# Minibinder substitutions against a Pseudomonadota phage associated protein

The target was a phage associated protein from Pseudomonadota, possibly a single domain of it.

Target sequence: MTVRIKGVTVELNGADYVIPPIALGALEQLQERIGSFDGNAADAGQISTVIDCAHAALKRNYPDLTREEAADLIDIGNMNEVFAAVMDVSGLKRKEQEAAQAGEARAAD

Starting binder sequence: SSEFRRNFQAFIAEGYTRGLRANGADEEDIEYVRRRGEEVAASGDPRLFARFMRRAIRLLRRAIRRRREREAQ

Folding the sequences together gives this model.
């Protein structure tokens, strides 16, 4: 697997994955579910939201990854960390995302 | 929990503000997203947050398009 897009490295199921930020098109599709997210791991709808967001983001670096495989990687212990990485303000600084999407190397903060 | 939701919504809203800055958005748009994002995240209201995200995504797409147009010139 070639890692194309910089992201937050998260250990999932014993292996490291580079989770890039979710694409804006996927954000549009998921925005209402994301807005309702409160981290309740006992809620099947919350878990499904994490899986869909993670799969959409992970496919950018791991194009052969299926939703079923993404679902197998995510558990109660890691789901909040995964979702934070997918939505990333804290792990994907704008200069890293800016460089990957804009093709420009800027140390703009 | 509602504290988690408010913190998470604030986290996301700050990301849009940074994305707009990184793409050279108008200062008016940056300030709108920063301020409205804070207000909506403090409320924790999912409906208000979803509406905010729709607006922020539109502004970000516009900023990205305008940046690409400047770079193509």
């Amino acid at each position: 697997m070639t890692v194309r897009i910089k992201g937050v490295t998260v250990e999932l199921n014993g292996a490291d994955y580079v989770i890039p930020p979710i694409a804006l098109g996927a954000l549009e599709q998921l925005q209402e579910r994301i807005g309702s997210f409160d981290g309740n791991a006992a809620d099947a709808g919350q878990i499904s939201t994490v899986i869909d967001c993670a799969h959409a983001a992970l496919k950018r670096n791991y194009p052969d990854l299926t939703r079923e495989e993404a679902a197998d990687l995510i558990d109660i212990g890691n789901m909040n960390e995964v979702f934070a990485a997918v939505m990333d303000v804290s792990g994907l600084k704008r200069k890293e995302q800016e460089a990957a999407q804009a093709g420009e190397a800027r140390a703009a903060d | 929990s509602s504290e988690f939701r408010r913190n998470f919504q604030a986290f996301i809203a700050e990301g849009y503000t940074r994305g707009l800055r990184a793409n050279g958005a108008d200062e008016e748009d940056i300030e709108y997203v920063r301020r409205r994002g804070e207000e909506v995240a403090a409320s924790g209201d999912p409906r208000l947050f979803a509406r905010f995200m729709r607006r922020a995504i539109r502004l970000l797409r516009r900023a990205i398009r305008r940046r690409r147009e400047r770079e193509a010139q």

All structures and binding outcomes here were computed, and none has been checked by experiment.

## F4M/P46R/M53Q

F4M/P46R/M53Q was tried first, and predicted binding dropped. In the starting binder, Phe4 on helix 1 lay against the target's Phe37–Gly39 loop and Asn80. On helix 3, Pro46 met the target's Ser36, and Met53 covered its Leu27, Gln31 and Ile34. The variant could not be placed reliably. A polar glutamine may have suited that partly hydrophobic patch poorly, but no substitution was isolated.

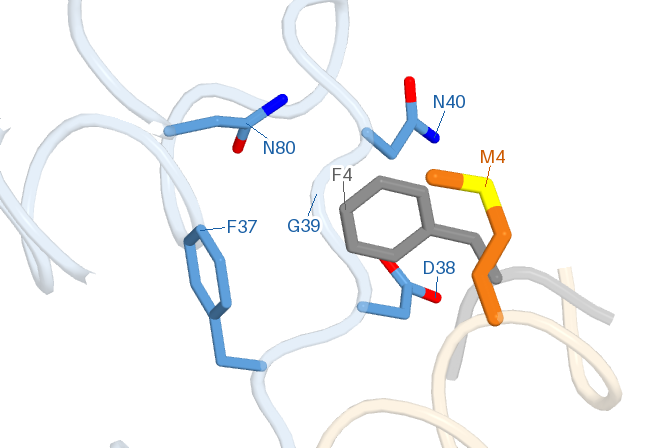
F4M beside the target's Phe37, Asp38, Gly39 and Asn80, with the old side chain gray, the new one orange and target residues blue. Only one of the repeated predictions is pictured each time, with dashes for its possible hydrogen bonds; some don't hold up in repeat predictions, and the text doesn't count them.

## F4V/F8H/I64F

Predicted affinity following F4V/F8H/I64F decreased relative to the parent sequence, still the starting binder. The binder's Phe8 had sat among the target's Phe37, Phe83 and Met87, while Ile64 only grazed its Leu24. No dependable binding mode emerged. Histidine is more polar than phenylalanine and may have fitted that hydrophobic cluster badly, though any of the three substitutions could have contributed.

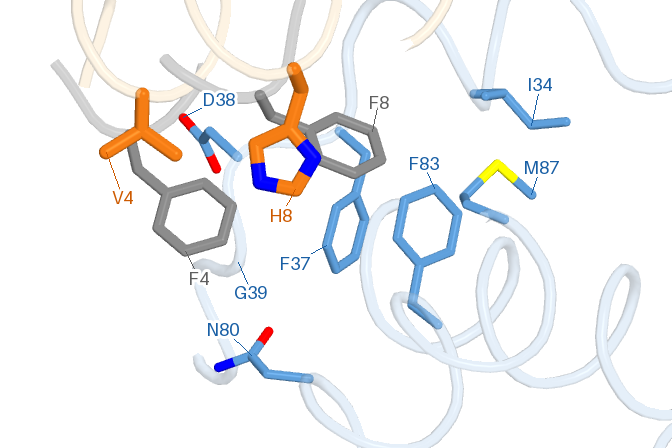
F8H and F4V, with the target's Phe37, Asp38, Phe83 and Met87.

## G15A/Y16F/R67A

Introduced into the binder, G15A/Y16F/R67A was a predicted improvement. On helix 1, Gly15 had only brushed the target's Val89, whereas Ala15 rested on its Asp88. Phe16 kept tyrosine's contact with the target's Leu27 and added Val89. Position 67 on helix 3 stayed marginal.

The binder's Arg18 also gained a salt bridge to the target's Asp88, Asn23 a hydrogen bond to its Leu92 backbone, and Leu60 a contact with its Val89. Adding a helix-favoring methyl and removing a hydroxyl may have seated helix 1 more closely. All three substitutions entered the parent sequence.

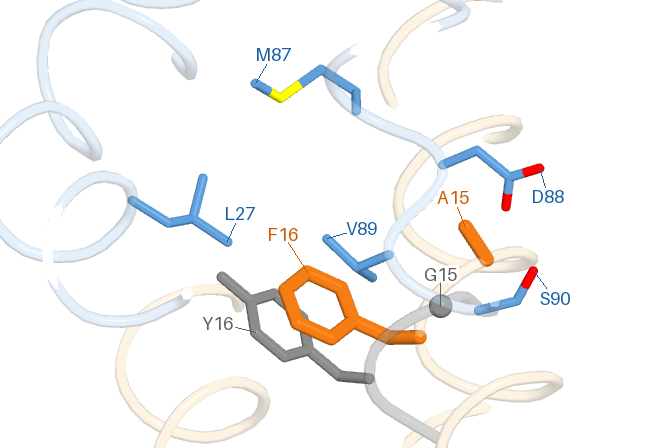
G15A and Y16F, with the target's Leu27, Asp88 and Val89.

## F16Y

The reversion F16Y was strongly unfavorable for predicted binding. The binder's Phe16 had lain against the target's Leu27 and Val89, and with tyrosine the complex became uncertain. A hydroxyl is probably costly between these nonpolar side chains. The starting binder had accommodated tyrosine, so the size of the penalty may depend on the accompanying substitutions. Phe16 was kept.

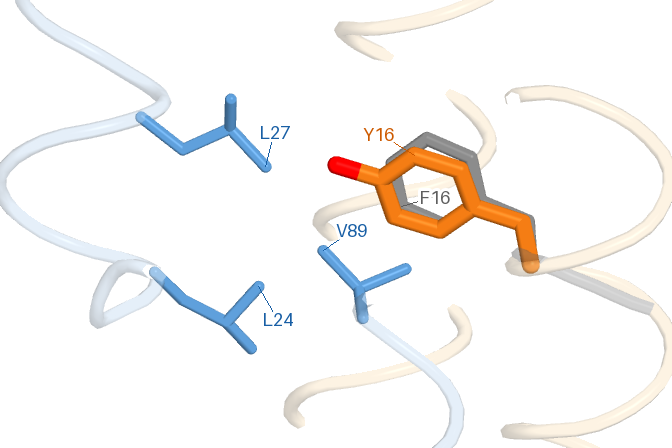
F16Y overlaid on the parent's pose, near the target's Leu24, Leu27 and Val89.

## A15I

With A15I, the binder's modelled affinity fell sharply. Ala15 had fitted against the target's Asp88, but the isoleucine variant had no trustworthy placement. Helix 1 seems to pass close enough here to admit a methyl group but not a bulky, branched side chain.

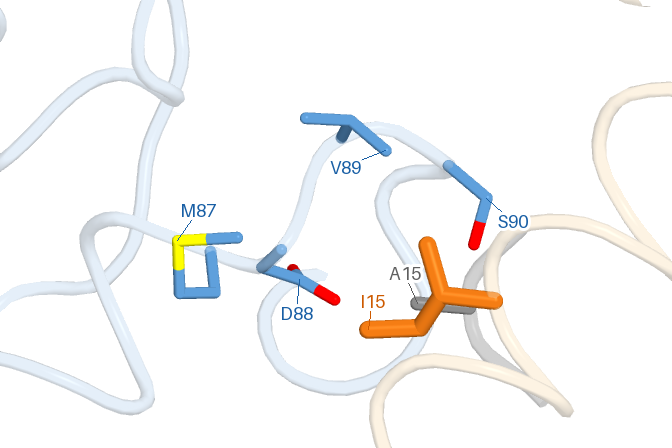
A15I beside the target's Met87, Asp88, Val89 and Ser90.

## F8N/F16V/R70K

F8N/F16V/R70K was tried, and computed binding dropped. The binder's Asn8 hydrogen-bonded to the backbone of the target's Ile34 and still touched Phe83, but gave up Phe37 and Met87. Val16 reached the target's Val89 but no longer Leu27, and neither residue at binder position 70 made a lasting contact. The new hydrogen bond probably could not repay the hydrophobic packing lost with the two rings.

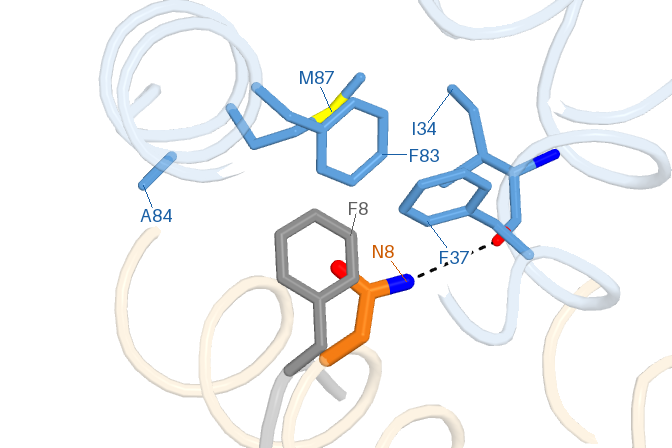
F8N among the target's Ile34, Phe37, Phe83 and Met87.

## R54K

Predicted affinity following R54K was maintained at about the parent's level. Lysine on helix 3 preserved arginine's contact with the target's Gln31 but lost the salt bridge to its Glu32. That bridge apparently contributed little, as is common for ion pairs open to water. The parent sequence retained Arg54.

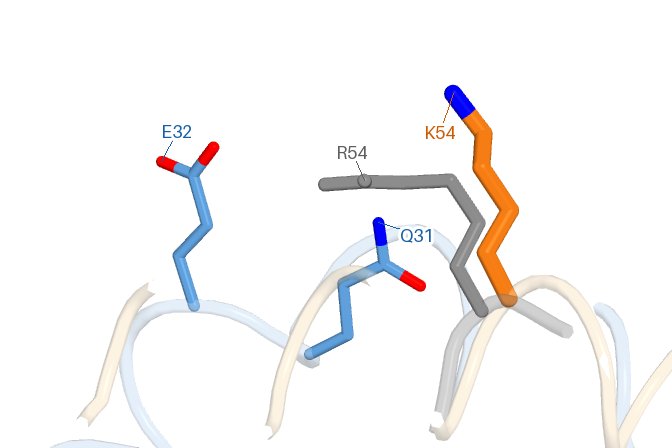
R54K beside the target's Gln31 and Glu32.

## F49M/I57M/E71A

F49M/I57M/E71A was a setback for predicted binding. The binder's Met49 sat closer against the target's Gly35 than phenylalanine had, and Met57 matched isoleucine's contacts with Leu24, Leu27 and Glu28. Ala71, however, lost glutamate's salt bridge to the target's Arg94. The binder's Phe16 and Leu60 also slipped off the target's Leu27 and Leu24, respectively. Either the missing charge or the looser packing could explain the decline.

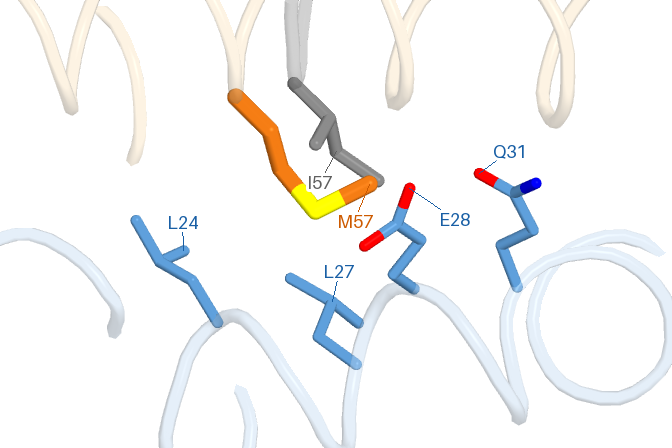
I57M with the target's Leu24, Leu27, Glu28 and Gln31.

## A67Q

A67Q had essentially no effect on modelled binding. The longer glutamine reached along the target's Arg94, which alanine had only skimmed, while the binder's Arg54 lost its bridge to the target's Glu32. Extra contact with a flexible arginine seemed to be worth little, and Ala67 stayed.

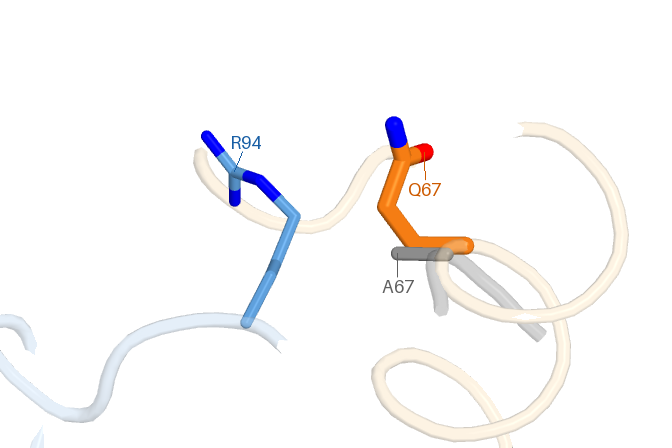
A67Q next to the target's Arg94.

## P46K

When the binder was modified by P46K, its predicted affinity held steady. Proline and lysine both rested on the target's Ser36, and the added charge found no partner. This helix 3 position appeared tolerant, but the substitution was not carried forward.

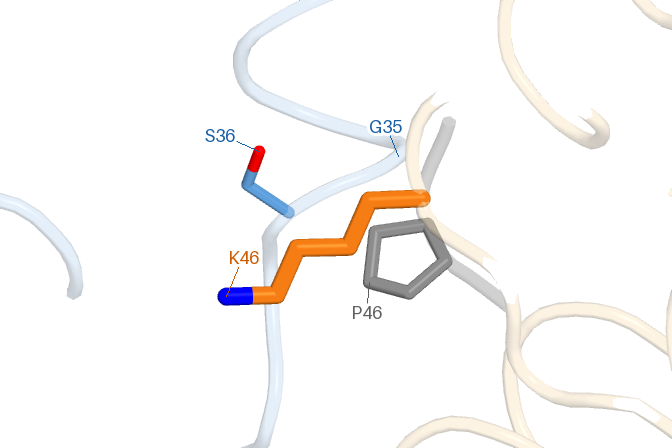
P46K near the target's Gly35 and Ser36.

## S1Y

S1Y was tried, and binding dropped in the prediction. The binder's N-terminal Ser1 had formed a backbone-to-backbone hydrogen bond with the target's Asp38. Tyrosine leaned on Asp38 without that bond, suggesting that the ring pushed the terminus out of position. The binder's Arg54 also lost its salt bridge, although that had been harmless before.

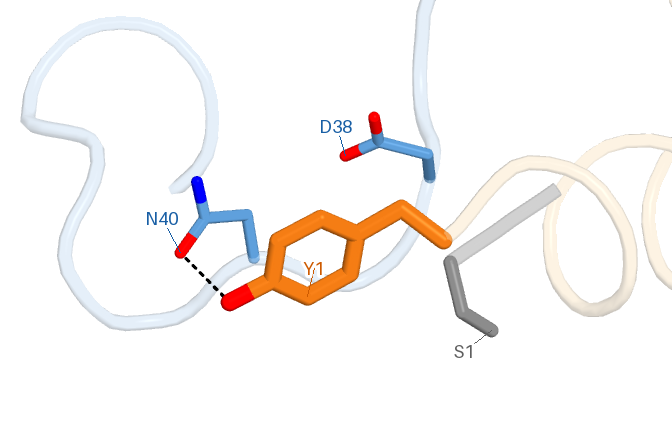
S1Y with the target's Asp38 and Asn40.

## M53H

Computed affinity following M53H decreased greatly from that of the parent sequence. The binder's Met53 had nestled against the target's Gln31 and Ile34, and histidine left the docking unresolved. A rigid, polar ring presumably could not follow this surface as a flexible, nonpolar chain did. The earlier variant containing Gln53 fits a preference for nonpolar character.

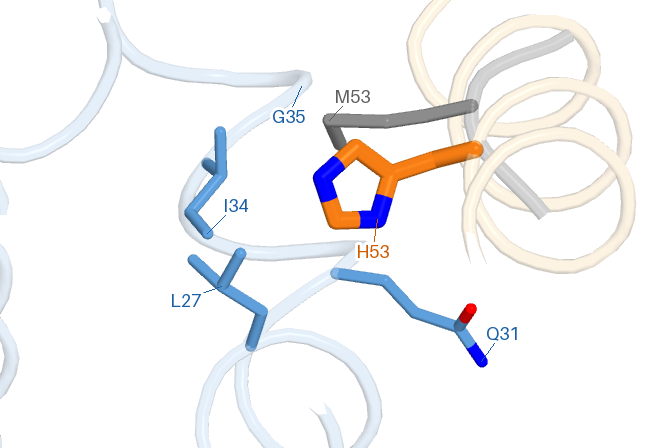
M53H among the target's Leu27, Gln31, Ile34 and Gly35.

## R5E

Introduced into helix 1, R5E was a predicted setback. The binder's Arg5 had both lain against the target's Asp38 and formed a salt bridge with it. The glutamate variant yielded no reliable complex, probably because the charge reversal turned attraction into repulsion.

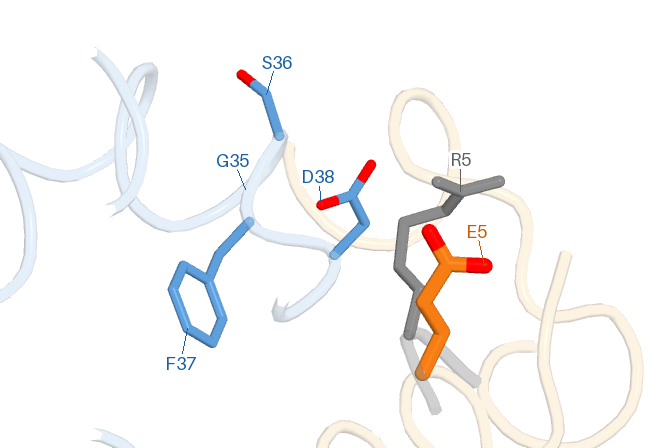
R5E beside the target's Gly35, Ser36, Phe37 and Asp38.

## I64F

I64F alone was favorable for predicted binding. In the parent, Ile64 on helix 3 touched only the target's Leu92. Phenylalanine kept that contact and extended to Leu24, Lys93, Arg94 and Gln97, apparently filling a space lined by leucines and the aliphatic stems of polar residues. The gain came despite the binder's Arg54 losing the target's Glu32 and Leu60 losing its Val89. Phe64 joined the parent sequence.

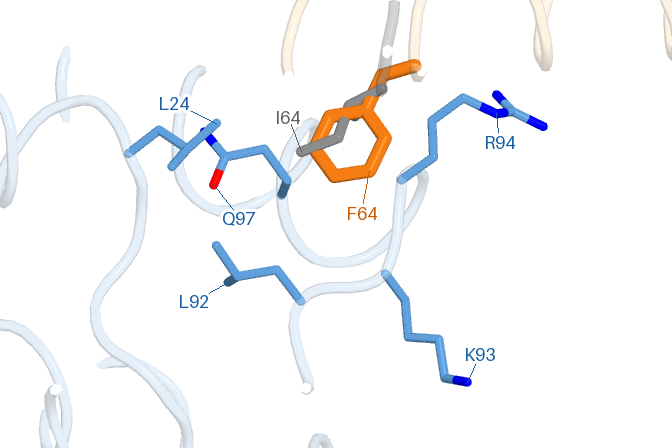
I64F surrounded by the target's Leu24, Leu92, Lys93, Arg94 and Gln97.

## R18L/G19K/R68K

Under R18L/G19K/R68K, the binder's expected affinity fell steeply. Leu18 touched the target's Leu92 but forfeited arginine's salt bridge to Asp88, and Lys19 merely brushed Val89 and Ser90. Lys68 lost both of arginine's interactions, the packing on the target's Arg94 and the bridge to its Glu98.

The binder's Phe11, Ala15 and Phe16 also lost contact with the target's Met87, Asp88 and Val89, respectively. This suggests that helix 1 shifted away, though the substitution responsible was not isolated.

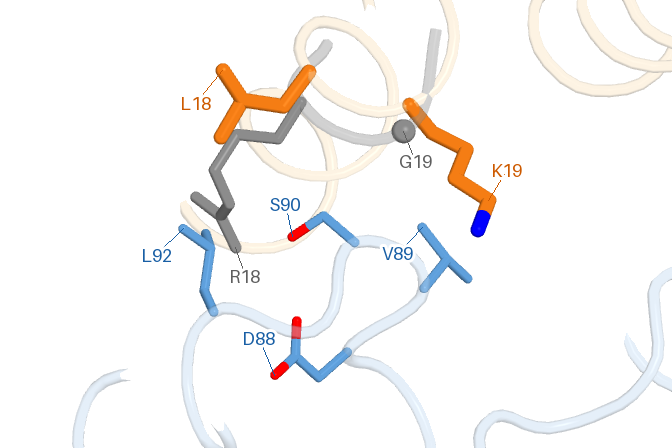
R18L and G19K, with the target's Asp88, Val89, Ser90 and Leu92.

## F4V

F4V was tried by itself, and predicted binding rose. The binder's Val4 touched only the target's Asp38, giving up Phe37, Gly39 and Asn80. Phe8 exchanged the target's Met87 for Asn80, and Met53 regained its Leu27. The smaller side chain may have let the helices settle better, but the contacts do not clearly explain the gain. Val4 entered the parent sequence.

Both F4V and I64F had now helped individually, which casts suspicion on F8H in the earlier triple variant, although the background differed.

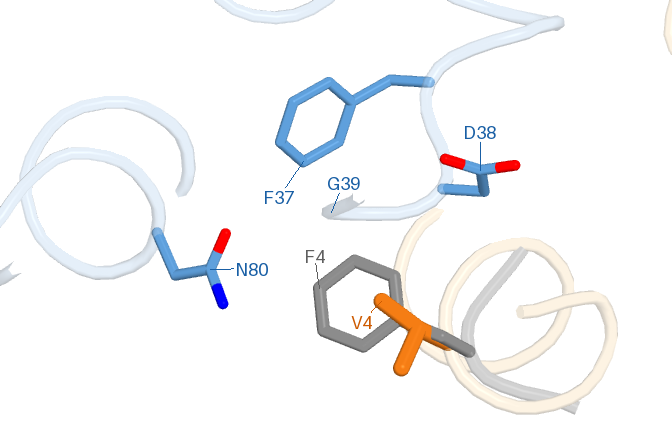
F4V with the target's Phe37, Asp38, Gly39 and Asn80.

## F64W

Modelled affinity following F64W decreased against the parent sequence. Tryptophan kept the target's Leu24, Leu92, Arg94 and Gln97 but lost Lys93, and the binder's Met53 came off the target's Leu27. Since isoleucine had also done less well, the site appeared best sized for a single aromatic ring.

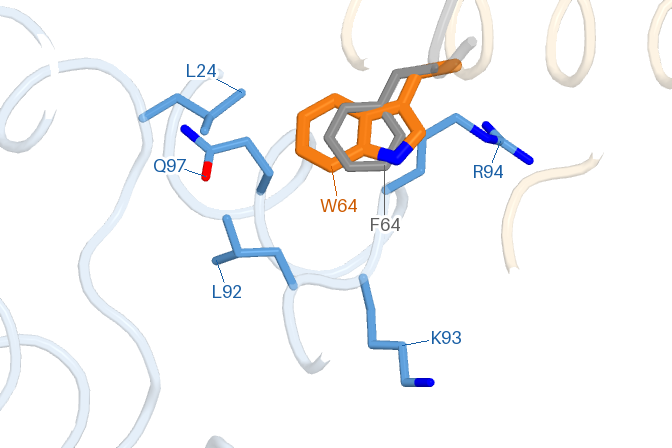
F64W among the target's Leu24, Leu92, Lys93, Arg94 and Gln97.

## R18Y/F49L/E71A

R18Y/F49L/E71A was a major setback for predicted binding. In the parent, Arg18 paired with the target's Asp88, Phe49 lay on its Gly35, and Glu71 bridged to its Arg94 and Lys95. The variant had no credible bound arrangement. Removing charged partners from both helices is a plausible cause, consistent with the earlier variants lacking Arg18 or Glu71, though neither residue was replaced alone.

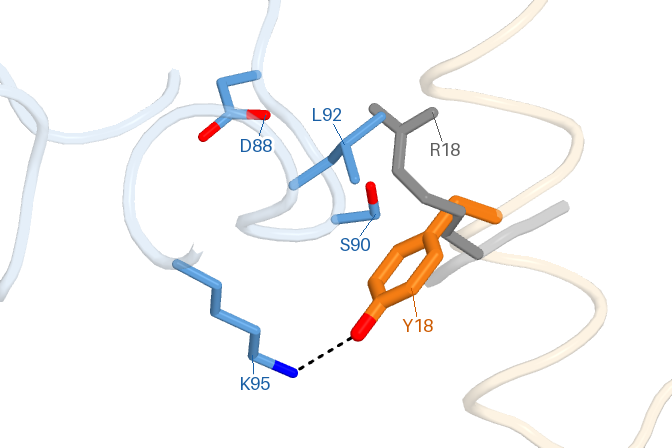
R18Y near the target's Asp88, Ser90, Leu92 and Lys95.

## Final design

The best design carried F4V/G15A/Y16F/I64F/R67A. Its interface was modelled with confidence, and its predicted binding was far better than that of the starting binder.

Final sequence: SSEVRRNFQAFIAEAFTRGLRANGADEEDIEYVRRRGEEVAASGDPRLFARFMRRAIRLLRRAFRRAREREAQ

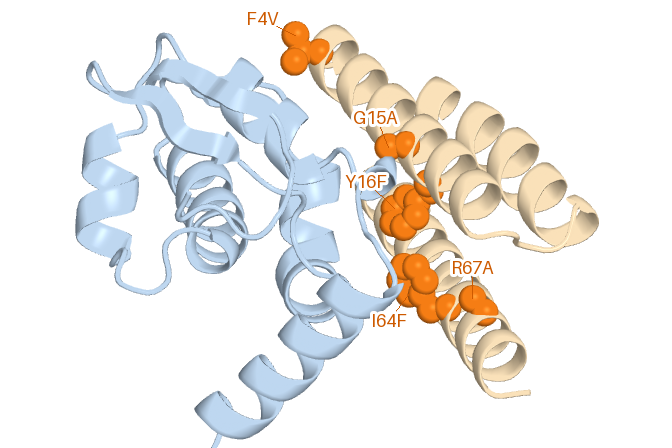
The final complex, with the target pale blue, the binder pale orange and side chains that differ from the start as orange spheres.

## What the target wants from a binder

The predictions favored a closely fitted hydrophobic face on helices 1 and 3. On helix 1, this meant Phe8 against the target's Phe37 and Phe83, Phe16 against its Leu27 and Val89, a small alanine at position 15, and valine over phenylalanine at position 4. On helix 3, it meant flexible Met53 by the target's Ile34 and Phe64 between its Leu24 and Leu92. The binder's Phe11, Ile12, Ile57 and Leu60 completed this face but were never varied alone.

Around that face, the models favored complementary charges, most clearly Arg5 opposite the target's Asp38, with Ser1 bonded to the same residue's backbone. Evidence for the binder's Arg18, Arg68 and Glu71 came only from combined substitutions. Binder positions 46, 54 and 67 tolerated the single substitutions tried.

The predictions argued against polar groups at binder positions 16 and 53, and probably 8, against an acid at 5, and against oversized side chains at 1, 15 and 64.